Editing a minibinder against the spore cortex-lytic enzyme SleB

The starting design is a helical minibinder of 64 residues that rests its second and third helices against Spore_SleB, a spore cortex-lytic enzyme from an uncultured Caudovirales phage. Every structure and binding effect here is computed rather than measured.

Target sequence: MITLAAATCLALNIYWEARDQDDDGQRMVADVTLERLLTPGYPDTICGVVYQHRAFSWTEDGKSDKPTDIEAYLRAEIIANETLLEGCSLCSGATHYATLDALPYWASDYDVIGMWGNHIFYTERQPLRHPPKRPENF

Starting design: SPYDEMRRLFEDVEEATPEGEPHFRVFRQIYELIVSMAESGQMSEEEALAAVRRLIAAFPRAQQ

Along binder helix 2, H23, R25 and Q29 form hydrogen bonds to the target, while V26, I30, L33 and M37 cover a largely nonpolar stretch including target A107, V112, M115 and I120. Helix 3 meets a target loop at L100, D101 and L103. Throughout, residues cited with numbers up to 64 are the binder's, and higher numbers are the target's. Each mutant is made from the working design, the best so far, and compared with it.

What happens with R to L at position 25 and F to L at position 59? R25 forms a salt bridge with target D111 and hydrogen bonds to the backbone of S108 and Y110, while F59 touches L103. The mutant is a far poorer predicted binder, with no reliable placement on the target. Leucine cannot supply arginine's polar bonds, a likely cause, though either edit could contribute.

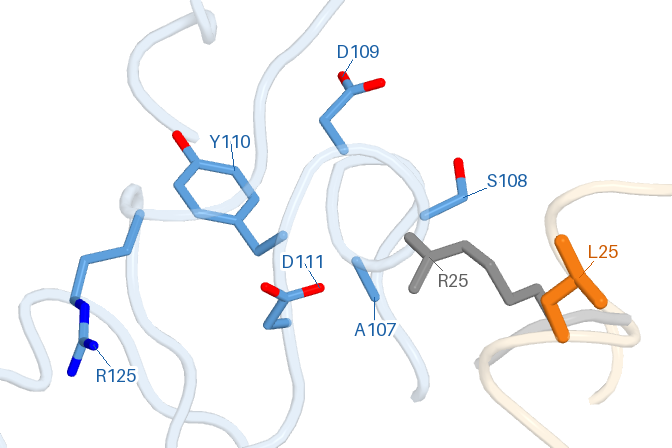
R to L at position 25 near target S108, Y110 and D111, with the old side chain gray, the new one orange and target residues blue. Here and below, any dashes link polar atoms that lie close in one sampled model; the text follows the consensus of the predictions, so the two can differ.

How do E to R at position 11 and E to D at position 21 fare? Neither glutamate, in helix 1 and the following loop respectively, touches the target steadily. Predicted binding is about the same, and the working design stays. The replacements also make no lasting contact, which probably explains why even a charge reversal is tolerated.

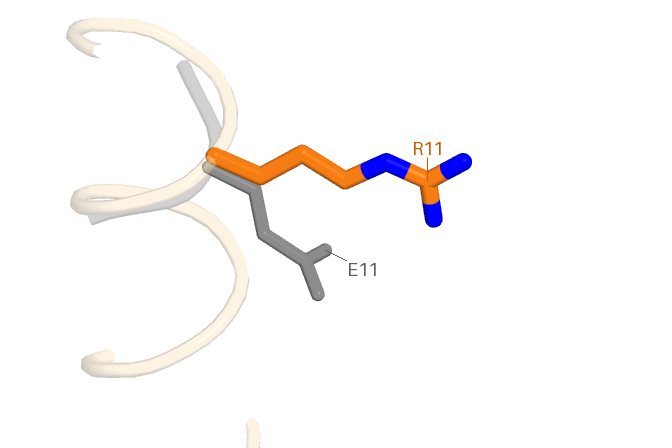
E to R at position 11, with no target residue near enough to draw.

What about I to K at position 30 and L to M at position 33? I30 lies against target V112 and I120, and L33 against G114 and M115. This pair gives a much poorer predicted binder. K30 hydrogen bonds to Y122 and the backbone of T99, L100 and A102, and M33 extends to V112 and I120. The new bonds may not repay the cost of burying a charge.

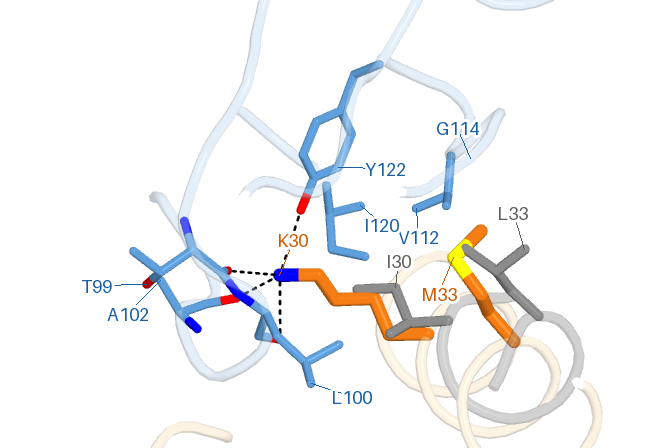
I to K at position 30 and L to M at position 33, among target L100, V112, G114, I120 and Y122.

Do A to G at position 51 and L to F at position 55 matter? In helix 3, A51 grazes target L100 and L55 rests on it. The mutant is a comparable predicted binder and is not kept. F55 meets L103 instead, perhaps trading one hydrophobic contact for a similar one.

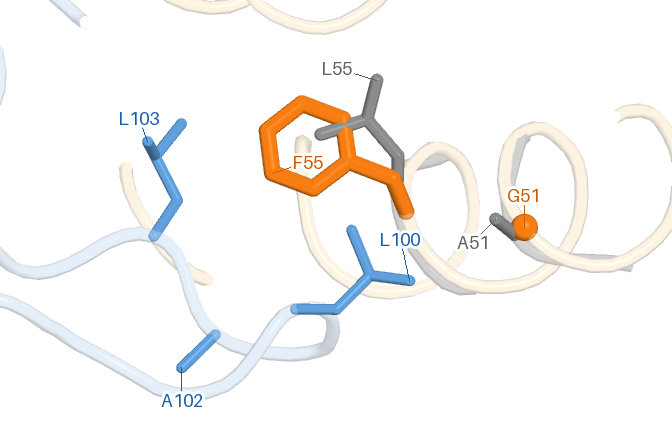
L to F at position 55 and A to G at position 51, beside target L100, A102 and L103.

What follows from Q to T at position 29 and A to V at position 51? Q29 hydrogen bonds to target D111 and the V112 backbone, while A51 only brushes L100. The result is a poorer predicted binder. V51 settles against L100 and T29 still touches V112, but the glutamine's bonds vanish, probably because threonine is too short.

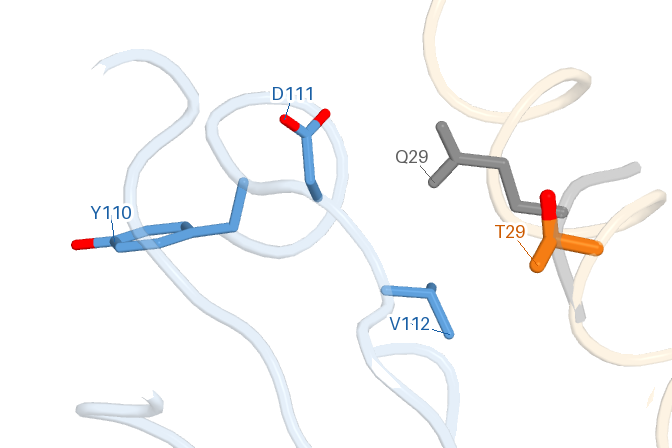
Q to T at position 29, with target Y110, D111 and V112.

What do V to P at position 26 and F to Y at position 59 bring? V26 contacts target A107, and F59 contacts L103. The mutant is a better predicted binder and becomes the working design. P26 touches both A107 and S108, Y59 keeps L103, and binder R61 gains a hydrogen bond to the D101 backbone. Proline is often tolerated near a helix's start and may fit snugly here, but the credit cannot be divided.

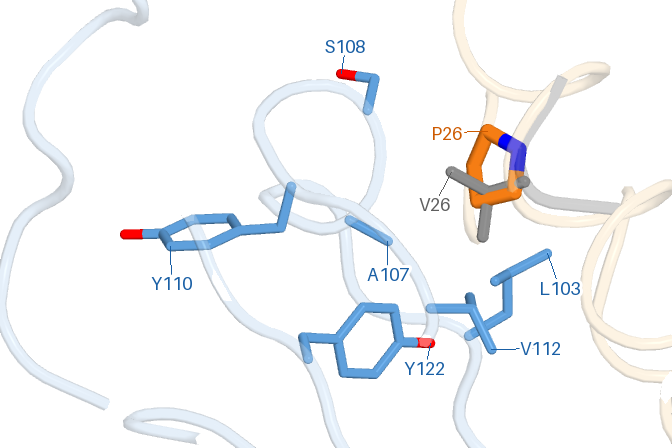
V to P at position 26, near target L103, A107 and S108.

How does the design respond to I to W at position 30 and R to N at position 54? I30 sits on target V112 and I120, and R54 forms a salt bridge with D101. It becomes a far poorer predicted binder, and no dependable bound arrangement emerges. Tryptophan may be too bulky for the space isoleucine fills.

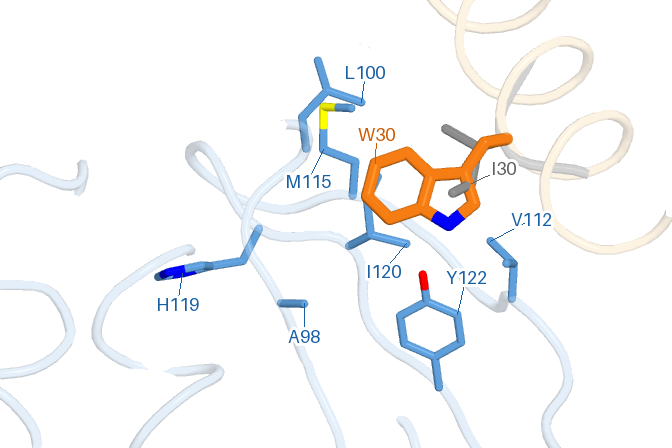
I to W at position 30, laid onto the earlier design's pose, with target V112, I120 and Y122.

What comes of R to S at position 25 and R to Y at position 54? These arginines pair with target D111 and D101 respectively, and R25 also bonds to the target backbone. A much poorer predicted binder results, its position on the target uncertain. Serine, like leucine earlier, cannot reproduce the R25 network, which plausibly anchors helix 2.

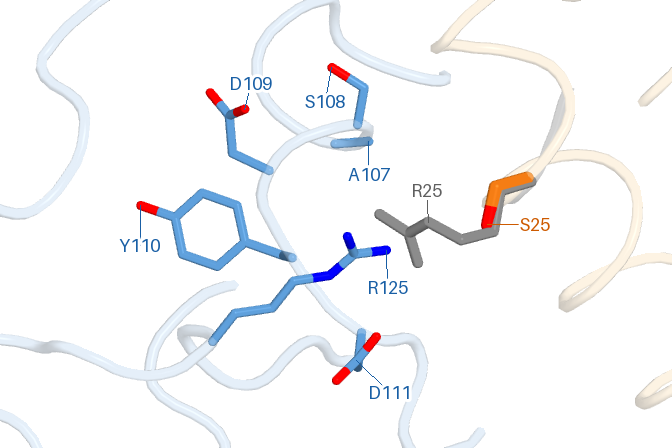
R to S at position 25, with target S108, Y110 and D111.

Where do A to Q at position 58 and R to Y at position 61 lead? A58 touches target D101, and R61 hydrogen bonds to its backbone. They make a poorer predicted binder. Q58 still meets D101, but Y61 finds no stable contact, so the missing backbone bond may be part of the cost.

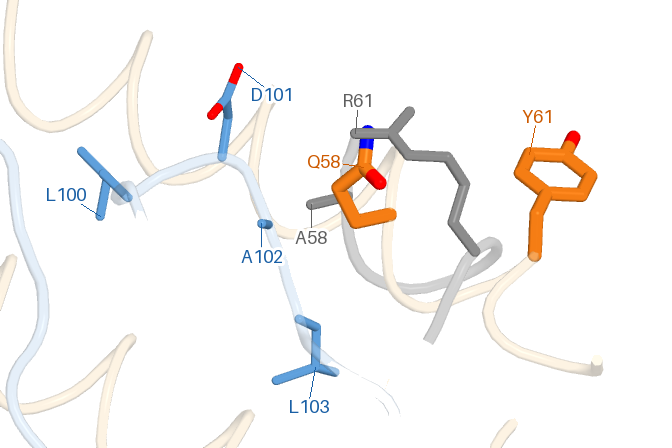
A to Q at position 58 and R to Y at position 61, along target L100 to L103.

What is the effect of I to M at position 30 and M to L at position 43? I30 nestles against target V112 and I120, while M43, in a loop, skims M115. This mutant is a far poorer predicted binder. M30 only brushes its neighbours, L43 has no lasting contact, and the bonds from R54 and R61 to D101 disappear. Flexible methionine may fill the site less well than branched isoleucine.

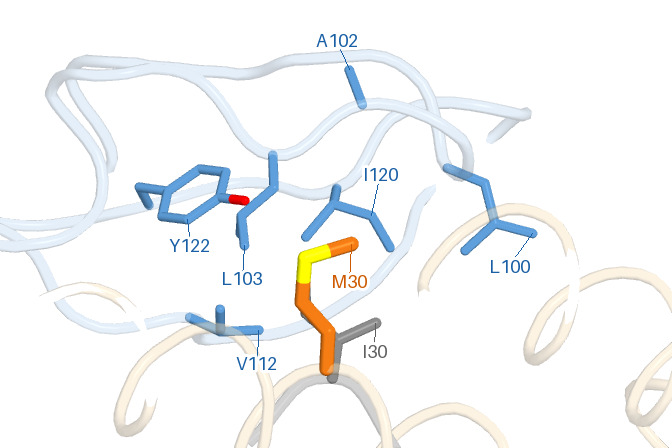
I to M at position 30, among target L103, V112, I120 and Y122.

How about Y to L at position 31 and R to I at position 54? Y31, in helix 2, has no consistent target contact, and R54 pairs with D101. Together the edits give a better predicted binder, and both are carried forward. I54 lies against L100 and D101. L31 and binder F10 meet target F138, while binder Y3 and R7 engage N137. Nonpolar packing and contact with the target's C-terminal tail may outweigh the salt bridge.

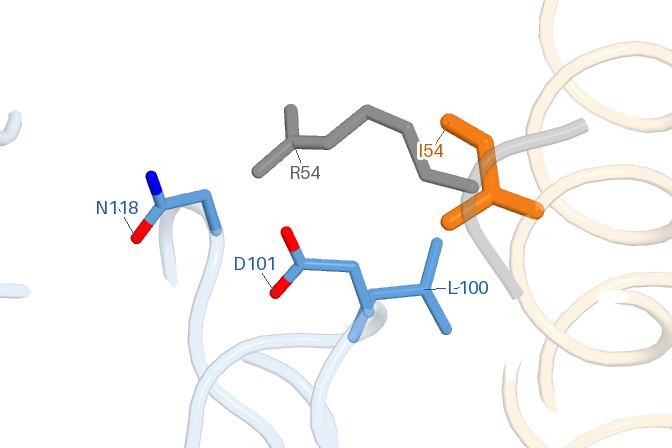
R to I at position 54, with target L100, D101 and N118.

What changes with L to M at position 55 and A to E at position 58? L55 touches target L100, and A58 touches D101. The outcome is a poorer predicted binder. Both replacements keep those partners, but I54 loses L100. Placing glutamate beside the negative D101 may also cause repulsion.

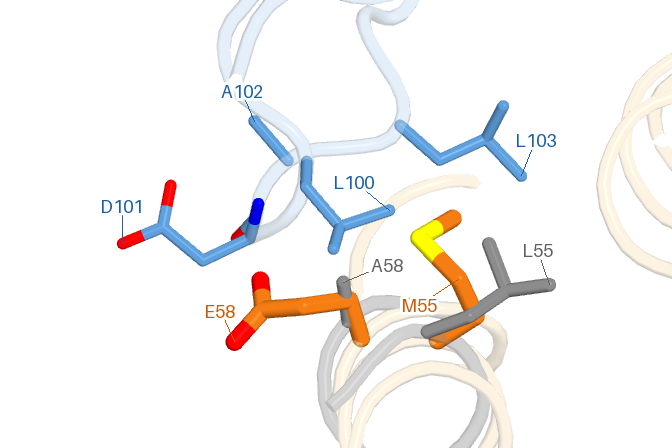
A to E at position 58 and L to M at position 55, along target L100 to L103.

How do R to H at position 7 and Q to Y at position 29 turn out? R7, in helix 1, hydrogen bonds to the backbone of target N137, and Q29 to that of V112. The mutant is a much poorer predicted binder and cannot be placed with confidence. A rigid tyrosine ring may not fit where glutamine bonds, although the edit at 7 could also matter.

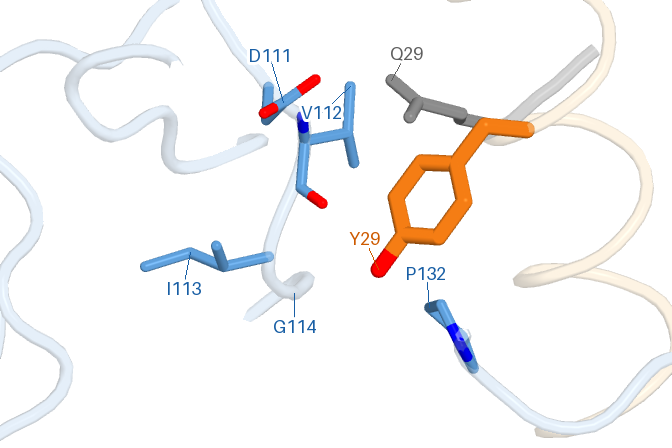
Q to Y at position 29, laid onto the earlier design's pose, near target D111, V112 and I113.

And P to Y at position 26 with Q to N at position 29? P26 rests on target A107 and S108, and Q29 touches and bonds to V112. These edits yield a far poorer predicted binder with no trustworthy docking position. Tyrosine may crowd the target helix, and asparagine may fall short of the V112 backbone.

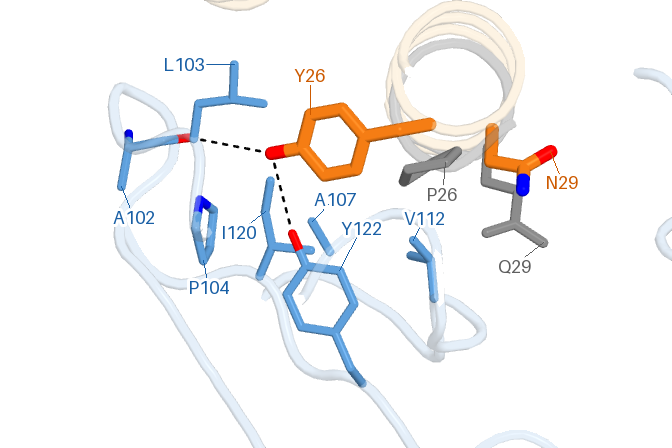
P to Y at position 26 and Q to N at position 29, near target L103, A107 and V112.

What results from R to Y at position 28 and V to S at position 35? In helix 2, R28 lies near the similarly charged target R134, and V35 contacts P135 and F138. The design becomes a much poorer predicted binder. Yet Y28 meets P132 and R134, and S35 keeps valine's partners while bonding to N137. Binder R7 loses its N137 bond, but the contacts do not clearly explain so large a drop.

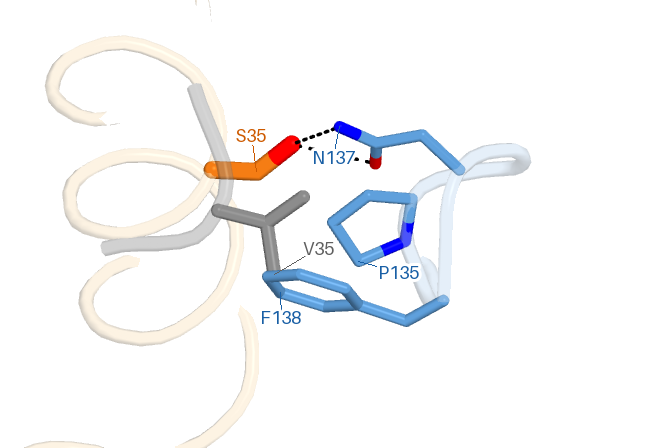
V to S at position 35, with the old binder laid onto the new pose, beside target P135, N137 and F138.

What do H to L at position 23 and P to A at position 60 do? H23 touches target Y105 and S108 and bonds to the Y105 backbone, while P60 makes no steady contact. The mutant is a better predicted binder, and both edits are kept. L23 retains both neighbours without the bond, and A60 stays off the interface. Leucine may suit the aromatic Y105, or removing proline may steady helix 3.

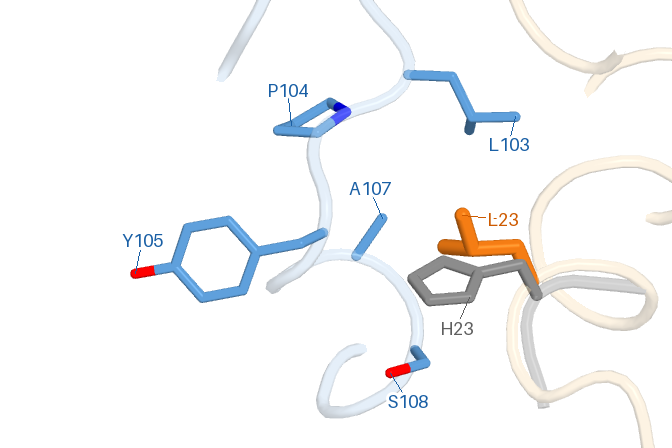
H to L at position 23, with target P104, Y105 and S108.

This working design is the best overall, a far better predicted binder than the start, with a confidently modelled interface. It carries the new residues L23, P26, L31, I54, Y59 and A60.

Final design: SPYDEMRRLFEDVEEATPEGEPLFRPFRQILELIVSMAESGQMSEEEALAAVRILIAAYARAQQ

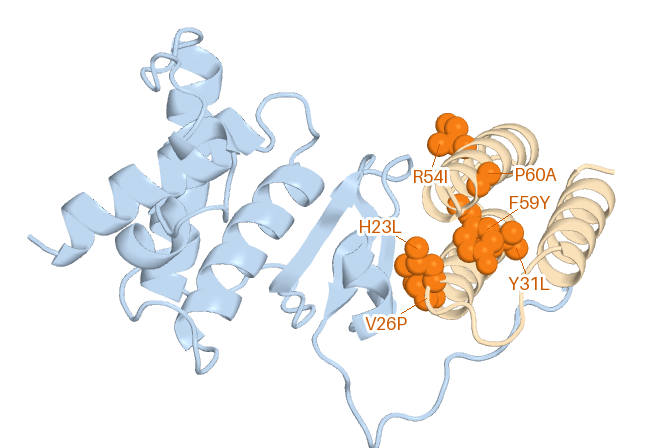
The final complex, with the target pale blue, the binder pale orange and side chains that differ from the start as orange spheres.

The predictions favor an interface built on binder helix 2, with arginine at 25 for target D111 and the nearby backbone, glutamine at 29 for the V112 backbone, and isoleucine at 30 against V112 and I120. Every mutant replacing one of these is a poorer predicted binder, though edits always come in pairs, so individual roles remain inferences. Around them, the favored side chains are nonpolar: L23 and P26 on the target helix from Y105 to S108, L33 and M37 on M115, and L31 and V35 on the tail.

On helix 3, the predictions favor I54 and L55 at target L100, an aromatic residue at 59 by L103, and small A58 with hydrogen-bonding R61 at D101. They argue against charge, bulk or extra flexibility at 30, shorter or aromatic side chains at 29, a large ring at 26, and longer polar residues at 58.